# Substitutions in a minibinder for the molybdopterin synthase sulfur carrier subunit

The target is a bacterial molybdopterin synthase sulfur carrier subunit.

Target sequence: MQVNIKLFGVLRQYLPAGSGFNSCQLTTTEHPLLNEVLAMLPIPDDKAYLVILNDEKINRQEYASTQIKENDEVVLLPPIKGG

Starting binder sequence: NAAARLRSARYLLKAFIILTGMATVMTDEFVALAREIYEDLLQSDSSRVRERAEYHFEKVLRRRAAQ

A model of the two together, with the target as the first chain:
Amino acid sequence: MQVNIKLFGVLRQYLPAGSGFNSCQLTTTEHPLLNEVLAMLPIPDDKAYLVILNDEKINRQEYASTQIKENDEVVLLPPIKGG
Amino acid sequence: NAAARLRSARYLLKAFIILTGMATVMTDEFVALAREIYEDLLQSDSSRVRERAEYHFEKVLRRRAAQ
């Protein structure tokens, strides 16, 4: 199945070769978990980021229990520094 | 296709509205990130998506100016 990924800010350095400016499409097995999709990107384990699946922020403890559906959009953002 | 791109743009717009509403301090880093998302939303074929993106980004700039 296909999963749409957008990376913003400094995270764009982890886009696969041949990607668009801030986006790529990953080919996955059917019904992957969010943590499995994220593992397909070469983001260092100590790099902090926020994940938005469609229009919902997903906390890290939910990555391994969040199932991705076809045509979902996964957006990765640098952390927001609120104060 | 065009329908999928519109759906993706609408999702990103909702995420943008949520993130700009969650931020309490308009740091340089946050404004730069918000601008990057805003510019991506401006590529939408939907005038509604573009207009809403502009409205919310203007709020970020006004809040930056007020702090």

All structures and binding effects described here are inferred by computation, not measured.

## 1. p.Tyr11Arg

Problem: Classify the effect of p.Tyr11Arg, in binder helix 1, on affinity: enhancing, neutral, or detrimental?

Solution: Predicted to be enhancing. Like tyrosine, arginine rests against target Asn54, but it also hydrogen-bonds to the backbone of target Asn71. A long, flexible hydrogen-bond donor probably suits this polar patch. This variant becomes the current lead.

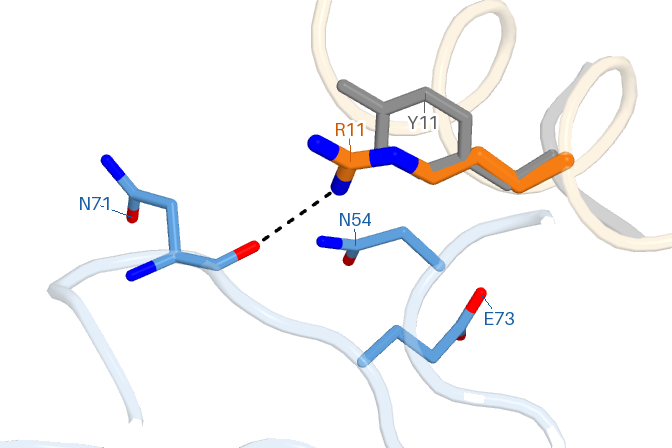
Binder p.Tyr11Arg, with the old side chain in gray, the new one in orange, and target Asn54, Asn71 and Glu73 in blue. Dashes in these pictures mark polar contacts in a single prediction; a bond that most other predictions lack is treated as absent in the text.

## 2. p.Ala15Thr + p.Thr24Lys

Problem: With p.Ala15Thr + p.Thr24Lys, does the binder become less sticky toward the target?

Solution: No, it is predicted to become stickier. In helix 1, binder Thr15 keeps alanine's contact with target Ile52 and may fill that space better. In the binder loop, Thr24 grazes target Lys81, whereas Lys24 finds no lasting partner. Binder Met22 and Leu33 lose their respective contacts with target Ile80 and Phe8. Neither substitution can be credited alone, and both are carried forward.

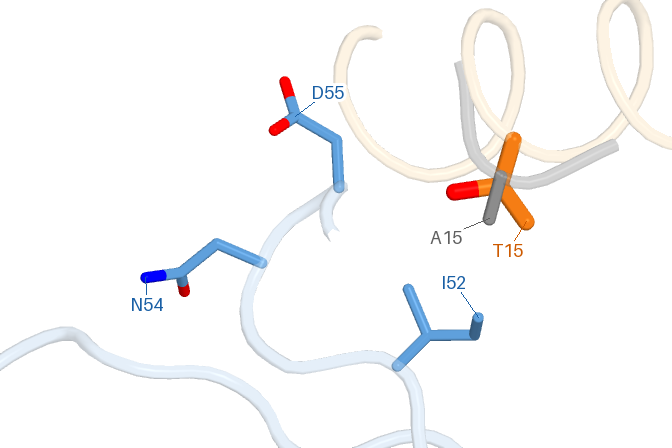
Binder p.Ala15Thr beside target Ile52, Asn54 and Asp55.

## 3. p.Met26Phe

Problem: Is there any binding benefit from p.Met26Phe, in the binder loop?

Solution: No predicted benefit, and no harm. Neither side chain engages the target consistently, which may explain the tolerance, although neighboring binder Val25 now meets target Gly82. The current lead keeps Met26.

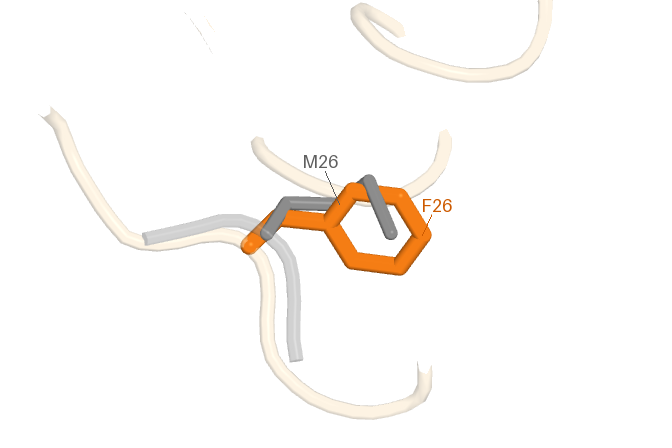
Binder p.Met26Phe, with no target residue close enough to draw.

## 4. p.Val25Phe

Problem: Is the loop substitution p.Val25Phe a gain or a loss for binding?

Solution: Seemingly neither; the prediction is a wash. Valine has no stable contact with the target, and phenylalanine only brushes target Gly82, probably burying too little of its ring to matter. Val25 stays.

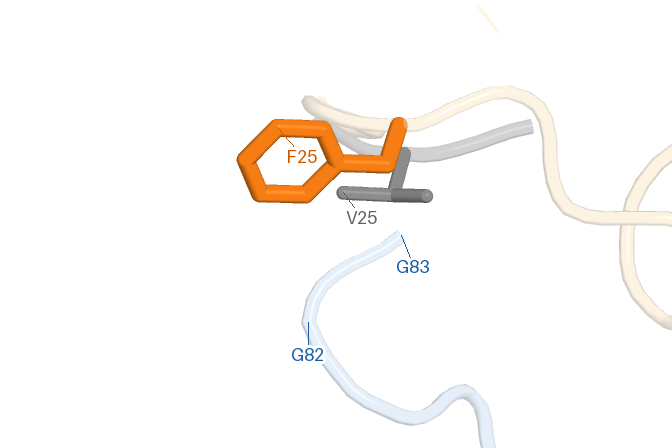
Binder p.Val25Phe near target Gly82 and Gly83.

## 5. p.Ser8Trp

Problem: Does p.Ser8Trp, in helix 1, push the binder's affinity up or down?

Solution: Down, in the model. Serine hydrogen-bonds to target Glu73. Tryptophan also bonds to Glu73 and spreads across it and target Asn4, Ile5, Lys6 and Val75. Binder Arg11 gains packing and a salt bridge with Glu73, while binder Lys24 reaches target Gly82. These added contacts do not explain the loss, and they show that touching more of the target need not help. The current lead is unchanged.

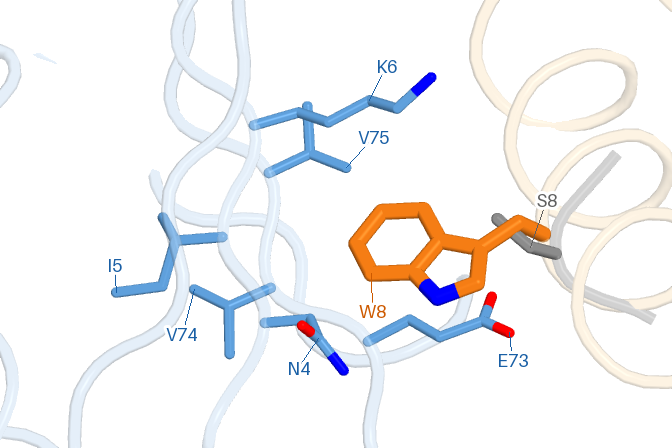
Binder p.Ser8Trp with target Asn4, Ile5, Lys6, Glu73, Val74 and Val75.

## 6. p.Ala23His

Problem: Classify the loop substitution p.Ala23His: enhancing, neutral, or detrimental to affinity?

Solution: Strongly detrimental, by prediction. Alanine has no regular target partner, while histidine leans on target Ile80 and hydrogen-bonds to the backbone of target Lys81. Binder Arg11, however, loses its bond to the target Asn71 backbone. Bulk in the loop may shift how the binder sits, though the contacts hardly account for so large a drop. Ala23 stays.

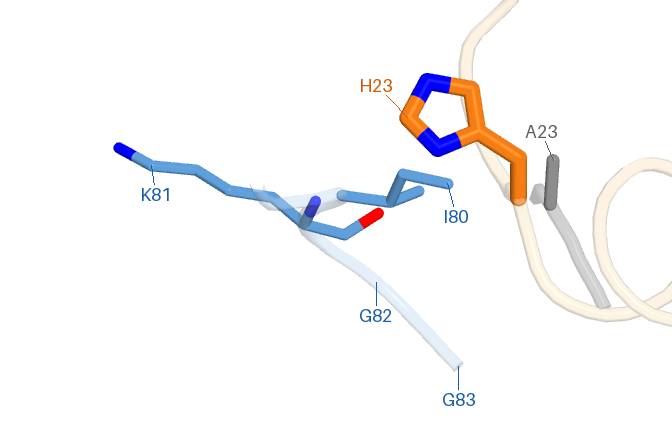
Binder p.Ala23His beside target Ile80, Lys81, Gly82 and Gly83.

## 7. p.Arg7Tyr

Problem: With p.Arg7Tyr in helix 1, does the binder become less sticky?

Solution: Yes, far less sticky in the model. Arginine only skims target Asn71, tyrosine makes no lasting contact, and binder Leu33 regains target Phe8. These small changes leave the outcome unexplained, although arginine's charge might matter at a distance. The current lead retains Arg7.

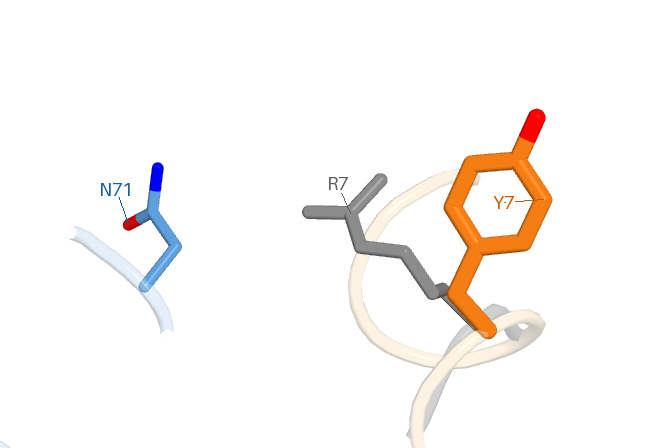
Binder p.Arg7Tyr near target Asn71.

## 8. p.Ser8Glu

Problem: Does any binding benefit come from p.Ser8Glu, in helix 1?

Solution: None. It is a large predicted liability. Serine's hydrogen bond to target Glu73 gives way to a pair of nearby negative charges, and their repulsion is the likely cause. Ser8 stays.

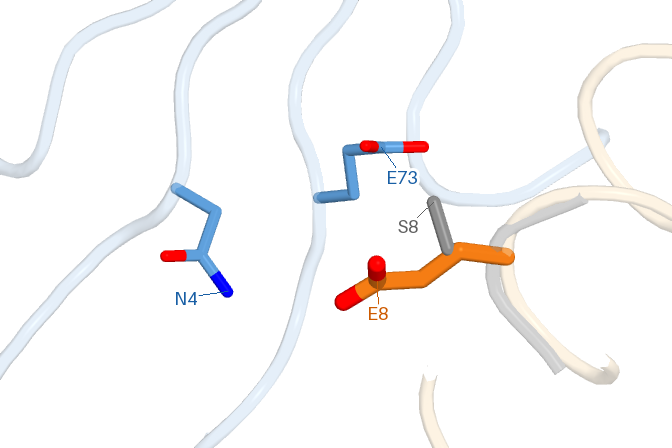
Binder p.Ser8Glu with target Asn4 and Glu73.

## 9. p.Arg7Met + p.Glu36Ile

Problem: Is p.Arg7Met + p.Glu36Ile a gain or a loss for binding?

Solution: Seemingly a heavy loss, as computed. In helix 2, binder Glu36 lies against target Phe8, hydrogen-bonds to the Gly9 backbone and forms a salt bridge with target Arg12. Isoleucine keeps none of this. In helix 1, Met7 loses arginine's faint contact with target Asn71, and the whole binder docks differently. Removing the carboxylate plausibly removes an anchor, but either substitution could be responsible. Neither is kept.

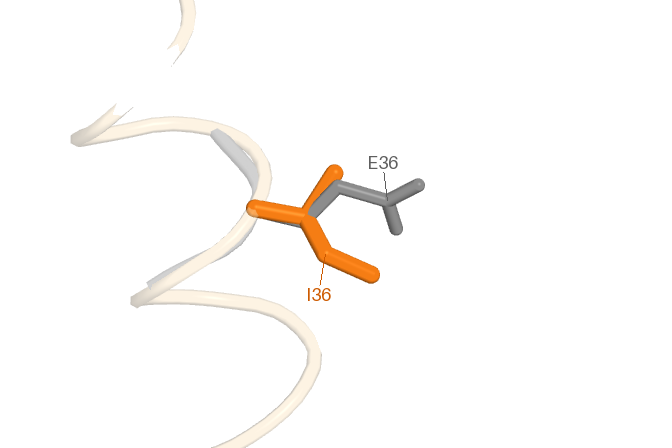
Binder p.Glu36Ile, with the old binder laid onto the new pose and no target residue close enough to draw.

## 10. p.Phe30Asp

Problem: Would you expect p.Phe30Asp, in helix 2, to push affinity up or down?

Solution: Down, according to the prediction. Phenylalanine sits against target Ile80. Aspartate touches target Ile80 and Lys81 and hydrogen-bonds to the backbone of Lys81 and Gly82, while binder Arg11 loses its bonds to target Asn54 and Asn71. The new bonds probably cannot repay those losses and the cost of putting a charge against a hydrophobic side chain. Phe30 stays.

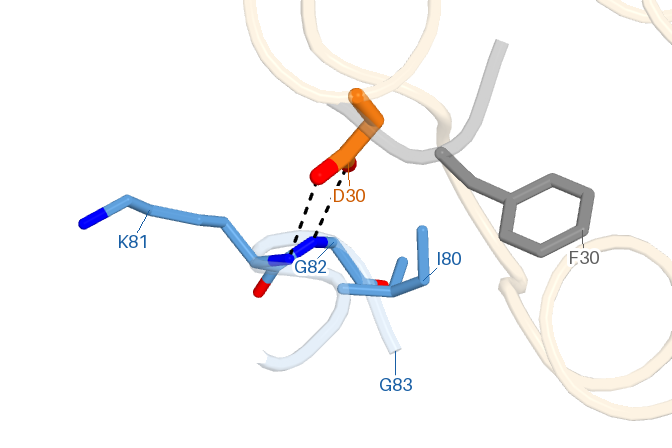
Binder p.Phe30Asp beside target Ile80, Lys81, Gly82 and Gly83.

## 11. p.Ser8Arg

Problem: Classify the effect of p.Ser8Arg, in helix 1, on affinity: enhancing, neutral, or detrimental?

Solution: Predicted to be about neutral. Arginine lies along target Glu73 in place of serine's hydrogen bond, and binder Arg11 loses its bond to the target Asn71 backbone. A positive charge near Glu73 may offset these losses, an advantage that tryptophan and glutamate lack. The current lead keeps Ser8.

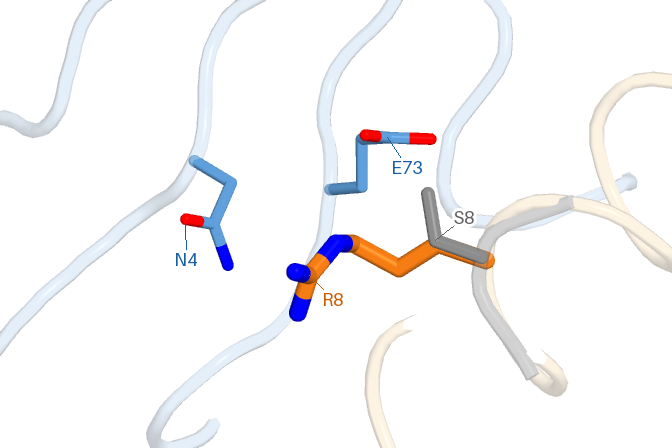
Binder p.Ser8Arg with target Asn4 and Glu73.

## 12. p.Leu12Ile

Problem: Does p.Leu12Ile, in helix 1, make the binder less sticky toward the target?

Solution: Yes, it is computed to be less sticky. Leucine nestles against target Phe8, whereas isoleucine contacts target Lys6 instead. The two are the same size, but isoleucine branches nearer the backbone and apparently fits the aromatic ring less well. Leu12 stays.

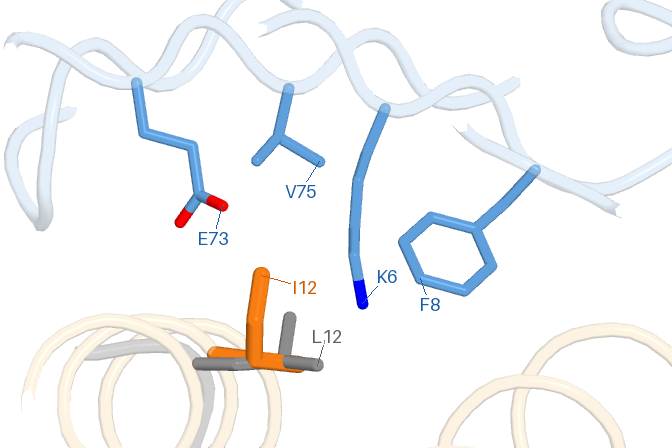
Binder p.Leu12Ile among target Lys6, Phe8, Glu73 and Val75.

## 13. p.Leu19Val + p.Ala23Leu

Problem: Is there any binding benefit from p.Leu19Val + p.Ala23Leu?

Solution: None. The pair is a predicted liability. In helix 1, binder Leu19 spans target Leu77 and Ile80, but the shorter valine reaches only Ile80. In the loop, Leu23 adds an Ile80 contact that alanine lacks. Binder Met22 also gains Ile80, and target Phe8 exchanges binder Asp40 for Leu33. Losing Leu77 or enlarging position 23 could each be to blame, and neither substitution is kept.

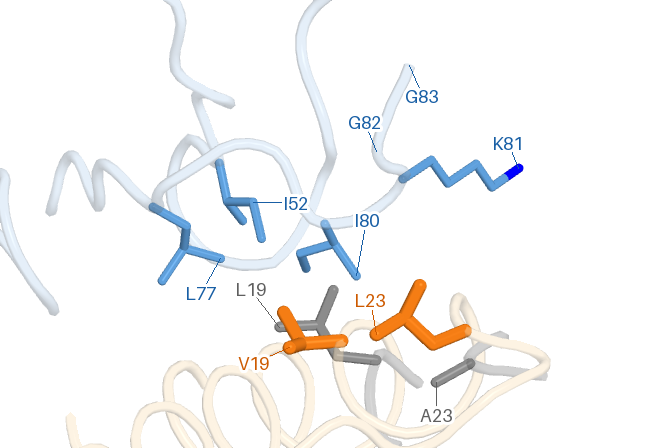
Binder p.Leu19Val + p.Ala23Leu with target Ile52, Leu77 and Ile80 through Gly83.

## 14. p.Phe16Leu

Problem: In your view, is p.Phe16Leu, in helix 1, a gain or a loss for binding?

Solution: Seemingly a gain, as modelled. Neither residue holds a contact with the target, so the effect is probably indirect. Binder Met22 now meets target Lys57, and binder Leu33 returns to target Phe8 as binder Asp40 leaves it. The smaller side chain may let the helices settle differently. This variant becomes the current lead.

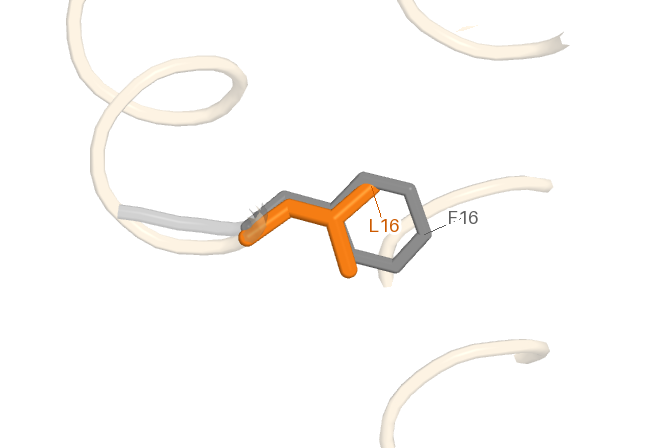
Binder p.Phe16Leu, with no target residue near enough to show.

## 15. p.Leu33Tyr + p.Glu36Asp

Problem: Does p.Leu33Tyr + p.Glu36Asp, in helix 2, push affinity up or down?

Solution: Sharply down, by prediction. In the current lead, Leu33 fits against target Phe8, Leu77 and Pro78, while Glu36 engages target Phe8, Gly9 and Arg12. The variant cannot be placed reliably on the target, so its contacts are unknown. Tyrosine may be too large or aspartate too short, but their effects cannot be separated. Neither is carried forward.

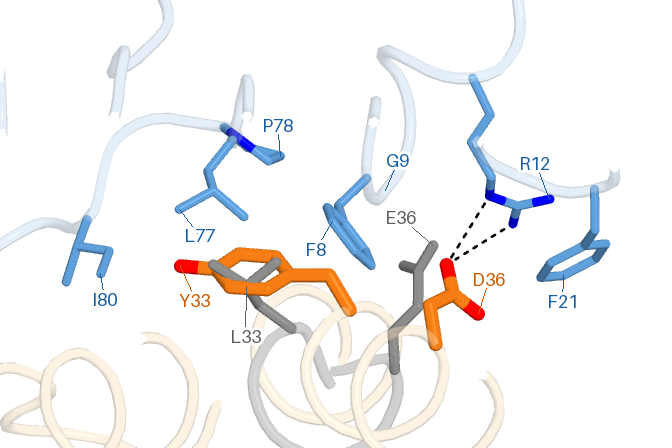
Binder p.Leu33Tyr + p.Glu36Asp with target Phe8, Gly9, Arg12, Phe21, Leu77, Pro78 and Ile80.

## 16. p.Ile18Leu

Problem: Classify p.Ile18Leu, in helix 1: enhancing, neutral, or detrimental to affinity?

Solution: Enhancing, in the model. Isoleucine just grazes target Asp55, while leucine lightly touches target Ile52, Asp55 and Lys57. Its shape may fit this spot better, though such faint contacts are a thin explanation. This variant becomes the current lead.

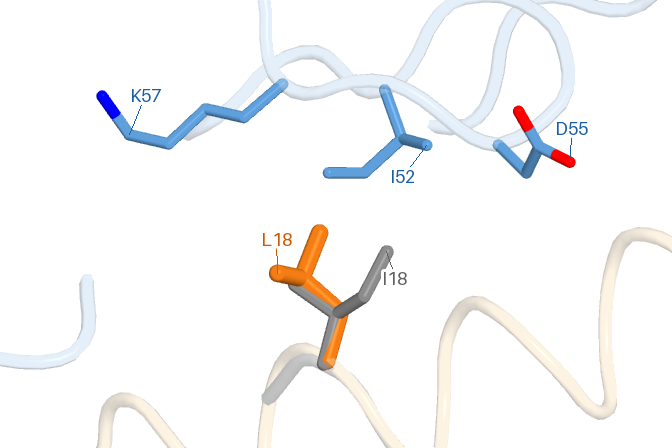
Binder p.Ile18Leu near target Ile52, Asp55 and Lys57.

## The final design

The best design overall carries p.Tyr11Arg + p.Ala15Thr + p.Phe16Leu + p.Ile18Leu + p.Thr24Lys. It is predicted to bind far better than the starting design, and its interface is modelled with confidence.

Final binder sequence: NAAARLRSARRLLKTLILLTGMAKVMTDEFVALAREIYEDLLQSDSSRVRERAEYHFEKVLRRRAAQ

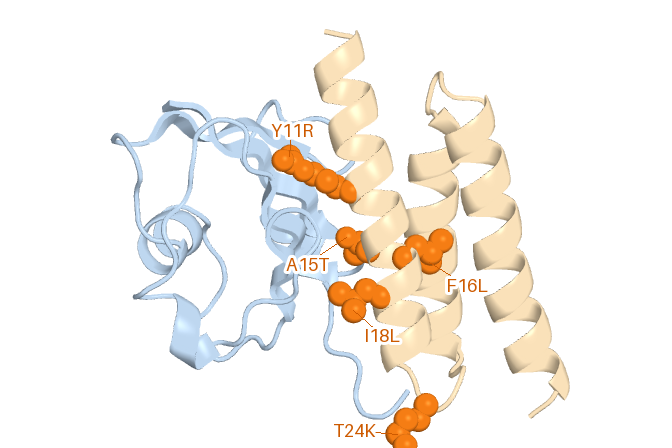
The final complex, with the target in pale blue, the binder in pale orange, and side chains that differ from the start as orange spheres.

## What this target wants from a binder

The predictions favor a closely fitted hydrophobic center. Binder Leu12, Leu33 and Ile37 gather around target Phe8, while binder Leu19, Phe30 and Leu33 together cover target Leu77, Pro78 and Ile80. Binder Thr15, Met22 and Lys24 meet target Ile52, Lys57 and Gly82, respectively. Leucine is favored at binder positions 16 and 18 despite little or no direct contact.

Around that center, they favor complementary polar side chains. In binder helix 1, Ser8 bonds to target Glu73, Arg11 to target Asn54 and Asn71, and Lys14 to target Asp55. In helix 2, Glu36 pairs with target Gly9 and Arg12, and Asp40 with target Lys6 and Asn22.

They disfavor tyrosine at binder position 7, glutamate or tryptophan at 8, isoleucine at 12, histidine at 23 and aspartate at 30. Shortening binder Leu19 or replacing Leu33 or Glu36 also looks risky, although that evidence comes only from paired substitutions.